Editing a minibinder against a cyanobacterial acylphosphatase

The target was an acylphosphatase from Cyanophyceae: MEQIRAVVHGVVQGVGFRYHTRHTAQQLGVKGFVRNQPDGTVEIVAVGTSDQLNSLLDWANQGPVSAQVTKVEVDPHTGSAHFDDFTIER

The starting design was a 79-residue minibinder: MSDKGYELLAKRKVRIKGRIVTRYFYYNRKKARFRIKRRNKKGRLLKRIDINIPDKKFLRKIAREFGLEGKDKVVKLIQ

Computed backbone of the complex, before any changes:
Amino acid sequence: MEQIRAVVHGVVQGVGFRYHTRHTAQQLGVKGFVRNQPDGTVEIVAVGTSDQLNSLLDWANQGPVSAQVTKVEVDPHTGSAHFDDFTIER
Amino acid sequence: MSDKGYELLAKRKVRIKGRIVTRYFYYNRKKARFRIKRRNKKGRLLKRIDINIPDKKFLRKIAREFGLEGKDKVVKLIQ
């Protein structure tokens, strides 16, 4: 199990990104949260196995059909917080 | 985390905030995606950046950082 923080850049707010991220994370068994940031990016905090996290990040690089993802920045090993589910946060 | 499908184009030791780290520069032709990784001396991953839509200024900066300006692989990618 590993915790990462990812920041998704591009046309990524107002396009269903957070909804689809939560759906994908829940299907993968990844815990954590996704939220919009004031600078127009989307933040993902995720806990899972390396394979689960790679699958989520591969999806996040593509995003939903309405999004245009230019860049995803990933900080590995960002903590050991406990999450029971994957949520959308404010 | 896996780099399946990524070709390593370059690596270089750099100083970031007083520490020596190794930066790795990859490209995945199938996904048209660049990947930059930074690792410490022990090989632990410090940062990963996946880039799907780079601008040419960013690519030239990265090429200079890795000492790759004018090299065939990078020139093909930015043209």

The site lay where a target helix, bearing Asn54, Leu57, Asp58 and Asn61, ran beside the target strand from Thr70 to Pro76. The binder laid its fourth strand along that strand, with backbone hydrogen bonds from its Arg48, Asp50 and Ile53 to the target's Val74, Val72 and Thr70, respectively. Binder residues Lys31, Arg33, Asp50 and Asn52 reached the helix.

All structures and changes in binding described here were predicted by computer, and none was measured. A script chose the edits, and each was made in and compared with the best design so far, called the parent sequence.

Trial 1. I49V left the ranking about the same. Ile49, in the binder's fourth strand, had rested against the target's Lys71 and Glu73, and the shorter valine reached only Glu73. Both side chains branch close to the backbone and suit a strand, and the contact with Lys71 appeared dispensable.

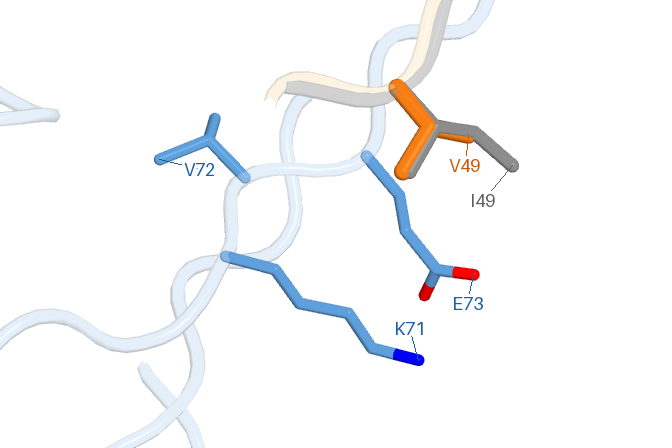
I49V beside the target's Lys71, Val72 and Glu73, with the old side chain in gray, the new one in orange and target residues in blue. Here and below, any dashes link polar atoms that lie close in one sampled model; the description keeps to bonds found in a majority of the models.

Trial 2. I49N also made no real difference to the ranking. Like valine, asparagine stayed against the target's Glu73 and gave up Lys71. That a polar amide served as well as a hydrocarbon suggested that this position, facing charged side chains, depended little on hydrophobic burial.

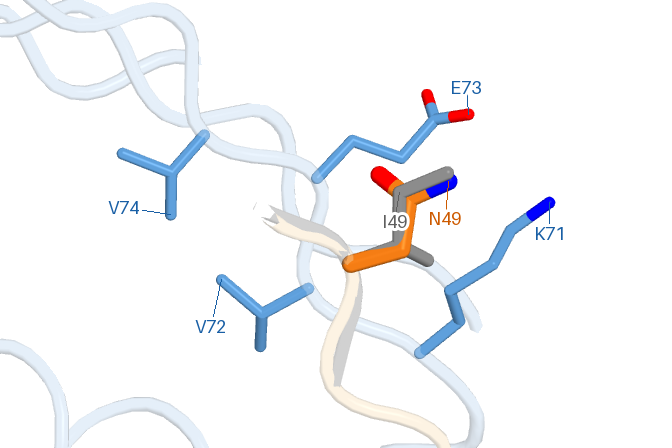
I49N with the target strand from Lys71 to Val74.

Trial 3. With R48M, the binder was about as likely to bind as before, by the model. Methionine kept the arginine's backbone hydrogen bond to the target's Val74 and added side-chain packing against it. Elsewhere, the binder's Ser2 gained a backbone hydrogen bond to the target's Asn54 and its Arg33 formed a salt bridge with Asp58, while its Ile51 slipped off Lys71. These shifts brought no net benefit.

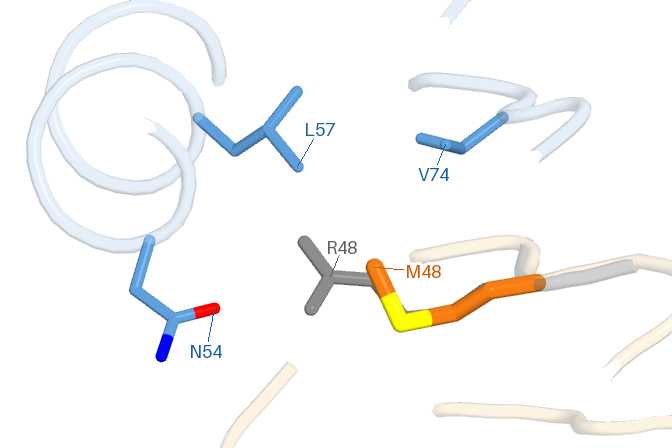
R48M near the target's Asn54, Leu57 and Val74.

Trial 4. R44E ranked level with the parent sequence. Arg44, in a binder loop at one end of the interface, had leaned on the target's His77, whereas glutamate found no lasting partner. Since the contact could be lost and the charge reversed without penalty, this arginine probably contributed little.

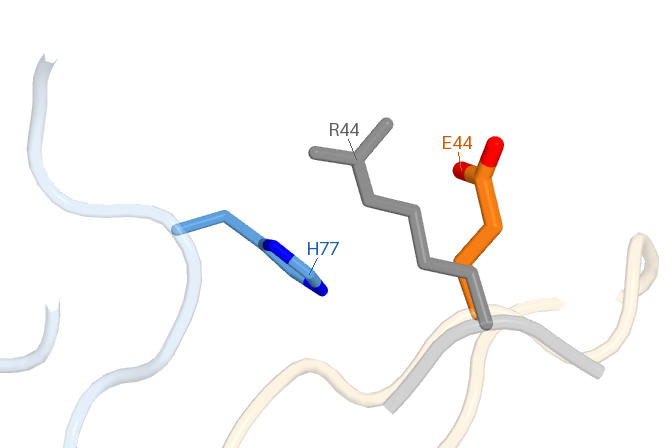
R44E and the target's His77.

Trial 5. R48L did not shift the ranking appreciably. Leucine preserved the backbone bond to the target's Val74 and packed against that residue, as methionine had. The binder's Met1 also picked up the target's Ile4, and its Ser2 again bonded to Asn54. A nonpolar side chain was a natural neighbor for valine, but the model did not reward it.

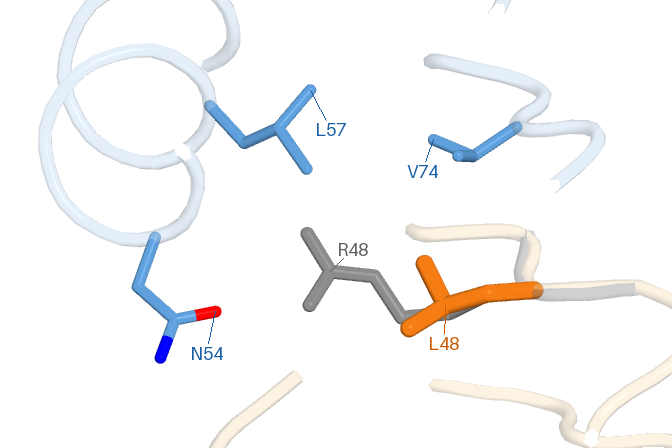
R48L near the target's Asn54, Leu57 and Val74.

Trial 6. The outcome for K47R was essentially a tie. Lys47, in the binder's fourth strand, had packed against the target's Asp75 and formed a salt bridge with it. Arginine lost the packing, but its broad charged tip bridged to both Glu73 and Asp75. Either positive residue seemed to suit this acidic patch.

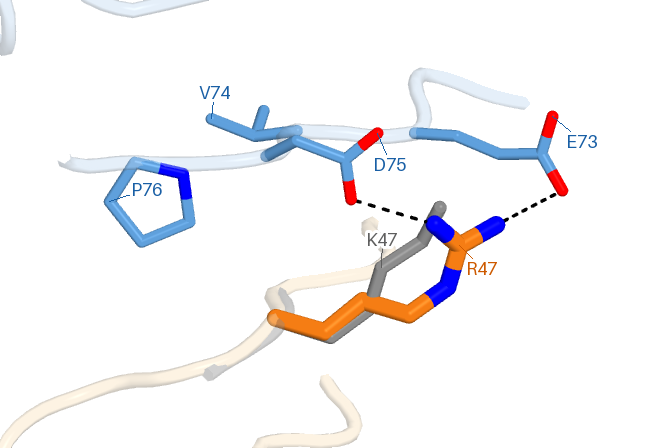
K47R beside the target strand from Glu73 to Pro76.

Trial 7. D50P ranked far worse. The binder's Asp50 had hydrogen-bonded to and packed against Asn61 on the target helix, while its backbone paired with the target's Val72. With proline, the model could not place the binder reliably, so there were no new contacts to read. Proline lacks both a backbone NH and a polar side chain, and it probably disrupted the strand pairing as well as the link to the helix.

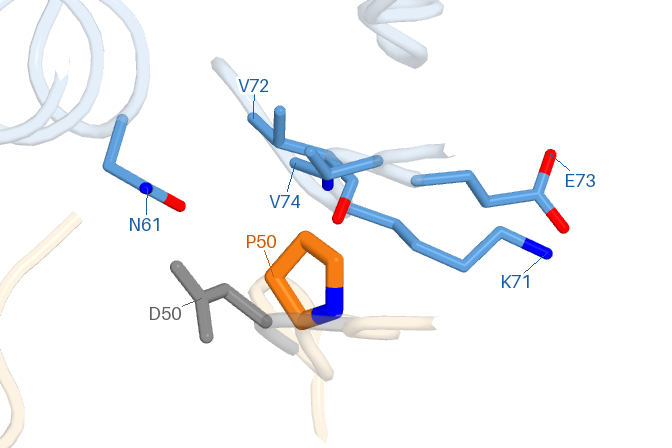
D50P laid onto the earlier design's pose, with the target's Asn61 and Lys71 to Val74.

Trial 8. D50E made the binder less likely to bind, by the model. Glutamate retained the backbone bond to the target's Val72 and still touched Asn61, but the hydrogen bond to Asn61 was gone. The charge was unchanged, so the likely trouble was geometry: an extra methylene would leave the carboxylate poorly placed to meet the amide.

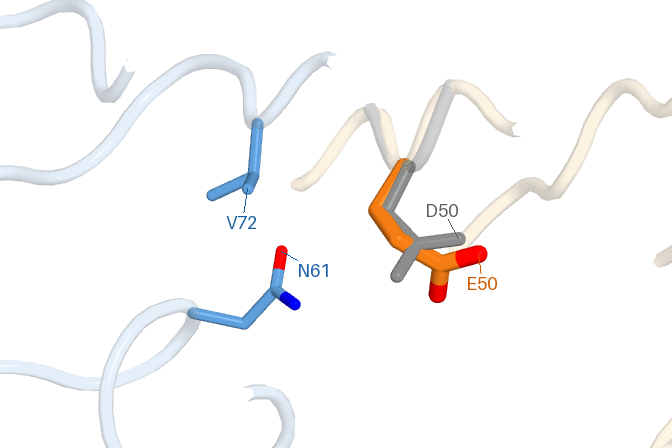
D50E with the target's Asn61 and Val72.

Trial 9. R33E ranked worse than the parent sequence. Arg33, on the binder's third strand, had lain against the target's Asn61, which glutamate only grazed. The binder's Asn52 also lost its hydrogen bond to the backbone of the target's Val69. Besides being shorter, glutamate brought negative charge near the target's Asp58 and the binder's own Asp50, which may have added to the cost.

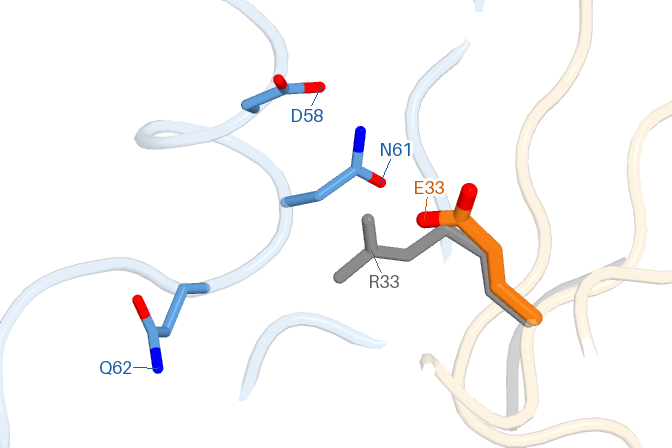
R33E facing the target's Asp58, Asn61 and Gln62.

Trial 10. I51V ranked better and became the new parent sequence. In the binder's fourth strand, valine packed against the target's Lys71 just as isoleucine had, so the contacts did not explain the gain. Valine strongly favors strands, and its smaller size may have let this stretch settle more comfortably.

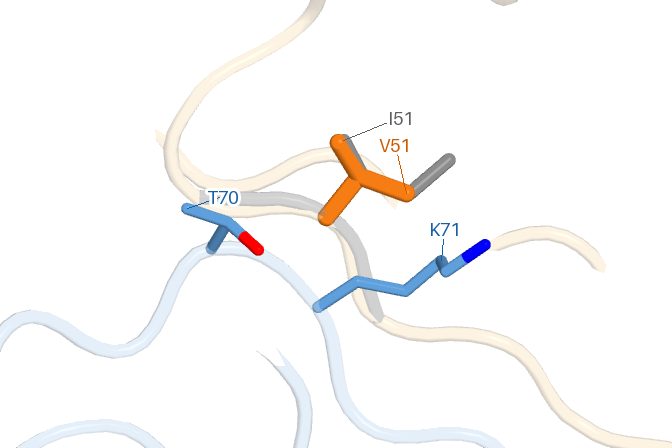
I51V beside the target's Thr70 and Lys71.

Trial 11. R38Y, made on top of I51V, left the predicted chance of binding much as it was. Neither arginine nor tyrosine at this position in the binder's third strand held a contact with the target. The binder's Lys47 stopped packing against the target's Asp75, at no apparent cost.

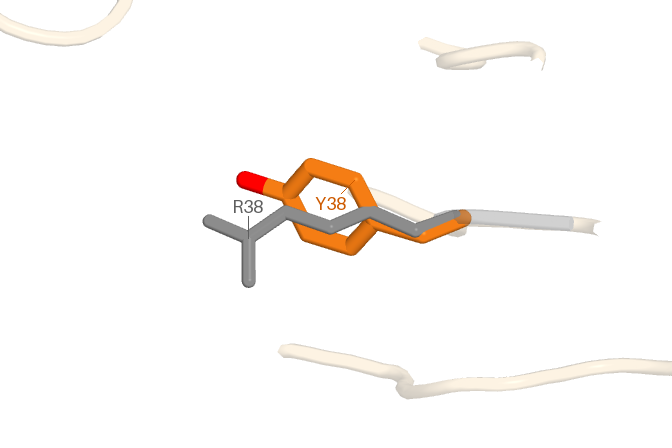
R38Y, with no target residue near enough to be drawn.

Trial 12. R48M, now in the Val51 background, again ranked about the same. Methionine kept the backbone bond and added packing at the target's Val74, and the bond from the binder's Ser2 to the target's Asn54 reappeared. Meanwhile, the binder's Ile49 and Asn52 stopped packing against the target's Lys71 and Thr70, respectively.

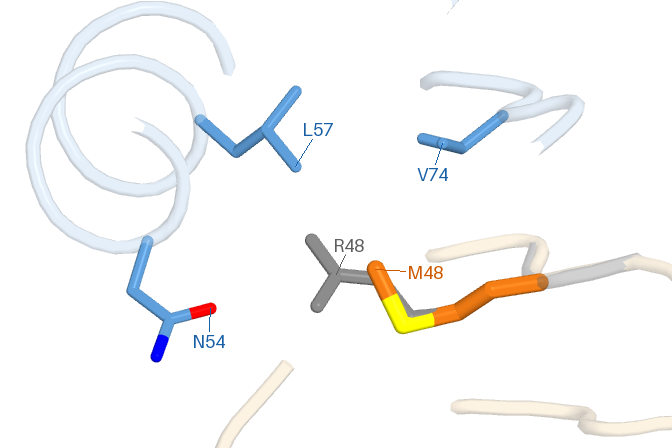
R48M in the Val51 background, near the target's Asn54, Leu57 and Val74.

Trial 13. M1W produced no clear change in rank. In the parent sequence, the binder's first residue had touched the target's Leu57. Tryptophan spread its large ring across the target's Glu2, Ile4, Leu53 and Leu57 and hydrogen-bonded to Glu2. Chain ends are often mobile, which might explain why so much added contact earned nothing.

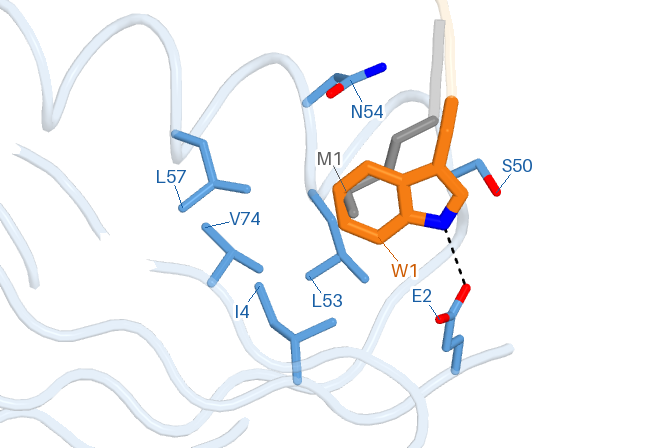
M1W among target residues including Glu2, Ile4, Leu53 and Leu57.

Trial 14. By the model, R48Q was neither more nor less likely to bind. Glutamine maintained the backbone bond to the target's Val74, while the binder's Asn52 ceased packing against the target's Thr70. Charged, nonpolar and neutral polar residues had now performed alike at position 48, suggesting that its main contribution came from the backbone.

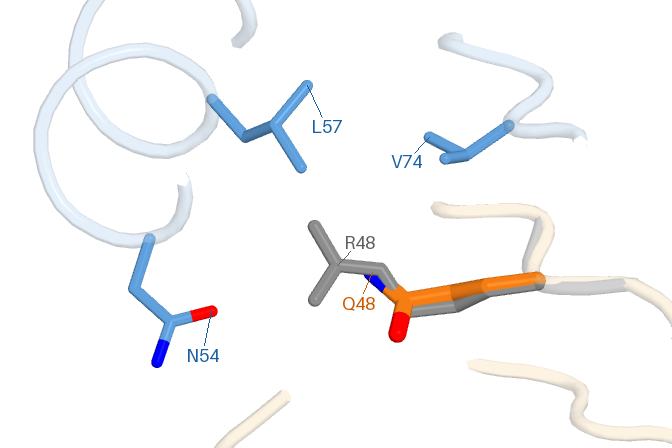
R48Q near the target's Asn54, Leu57 and Val74.

Trial 15. R44H finished about even with the parent sequence. Histidine did not hold the arginine's contact with the target's His77. The binder's Met1 gained packing on the target's Leu53, while its Ile49 and Asn52 lost theirs on Lys71 and Thr70. As with glutamate, letting go of His77 seemed harmless.

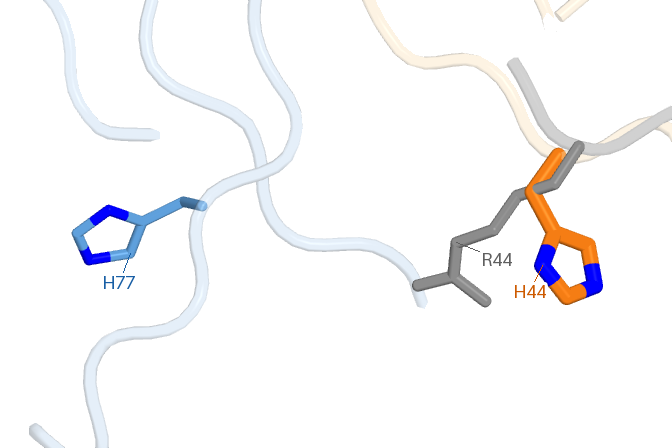
R44H and the target's His77.

Trial 16. After S2T, the ranking stood roughly where it had been. Serine, near the binder's N-terminus, only brushed the target's Asn54, and threonine did the same. The edit kept the hydroxyl and added a methyl group that evidently found little to engage.

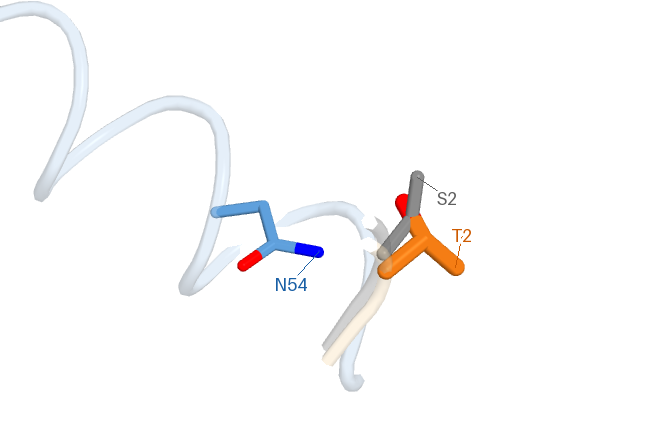
S2T next to the target's Asn54.

Trial 17. G70A made the binder more likely to bind, by the model, and it joined I51V in the parent sequence. Position 70 sat in the binder's second helix, where neither glycine nor alanine kept any contact with the target. Alanine favors a helix much more than flexible glycine does, so the gain may have come from steadying the binder's own fold.

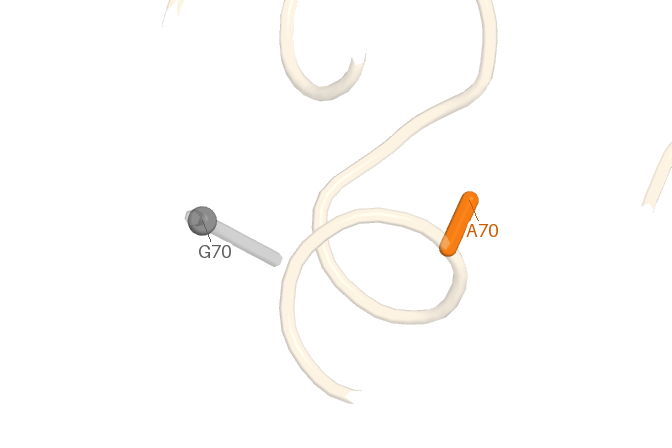
G70A with the old binder laid onto the new pose, and no target residue near enough to be drawn.

Trial 18. D50L ranked far worse than the updated parent sequence. Leucine kept the backbone bond to the target's Val72 and packed against Val72 and Asn61, but its side chain could not hydrogen-bond to Asn61. The binder also lost the salt bridge from its Lys31 to the target's Asp58, along with the packing of its Arg33 on Asn61 and its Arg44 on His77. New contacts from its Met1 to the target's Leu57 and Asp58 did not compensate. Together with proline and glutamate, this pointed to aspartate's precise polar fit as an anchor for the interface.

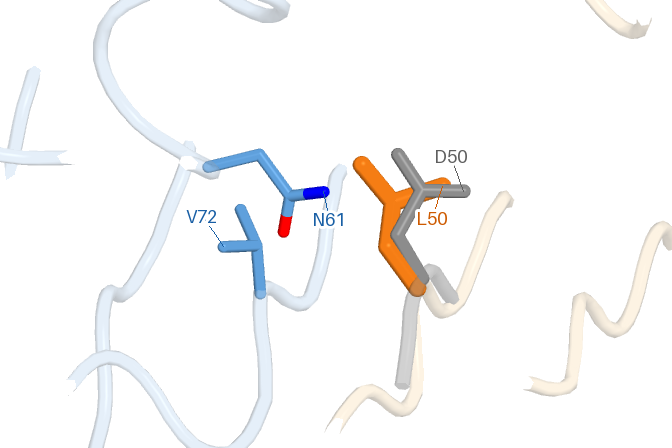
D50L with the target's Asn61 and Val72.

Trial 19. R44T had no appreciable effect on the ranking. Threonine made only glancing contact with the target's His77, where arginine had packed against it. Like the earlier replacements in this binder loop, it suggested that His77 offered little grip.

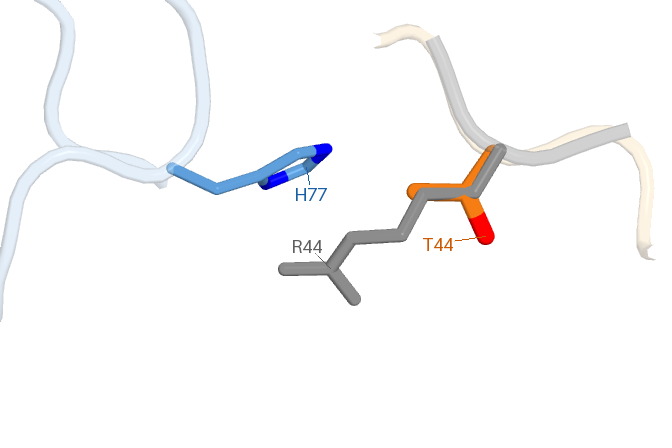
R44T and the target's His77.

The best design overall carried I51V/G70A and ranked far better than the start. Its predicted interface was confident and closely resembled the original one.

Its sequence was: MSDKGYELLAKRKVRIKGRIVTRYFYYNRKKARFRIKRRNKKGRLLKRIDVNIPDKKFLRKIAREFGLEAKDKVVKLIQ

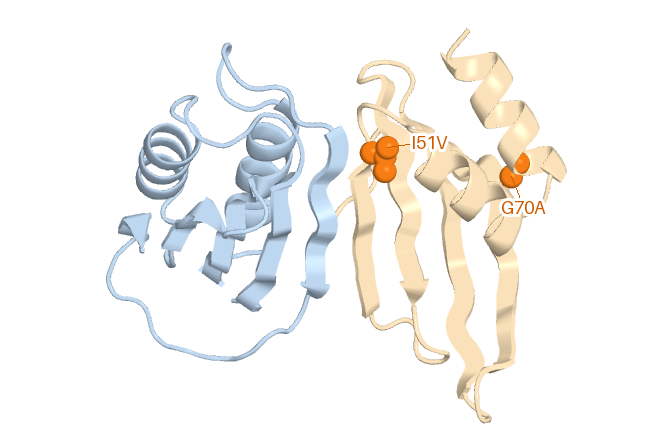
The final complex, with the target in pale blue, the binder in pale orange and the side chains that differ from the start as orange spheres.

For this target, the predictions favored a binder strand paired with the target's Thr70, Val72 and Val74 and tied to the neighboring helix at Asn61. The most demanding binder position tested was 50, which wanted the short, hydrogen-bonding aspartate. Arginine was preferred to glutamate at position 33, and valine to isoleucine at 51. Away from the interface, alanine beat glycine in the binder's helix.

Lysine or arginine at binder position 47 suited the target's Asp75. The binder's Lys31 paired with the target's Asp58, its Leu45 covered Pro76, and its Asn52 and Ile53 held the region from Gln68 to Thr70, with Asn52 also bonding to Asn61. Those residues were never edited, so their preferences remained unknown.

Binder positions 1, 2, 38, 44, 48 and 49 tolerated every replacement tried, and extra contacts there brought no predicted gain. The changes to avoid, by the model, were proline in the middle of the paired strand, a longer or nonpolar substitute for Asp50, and an acidic residue in place of Arg33.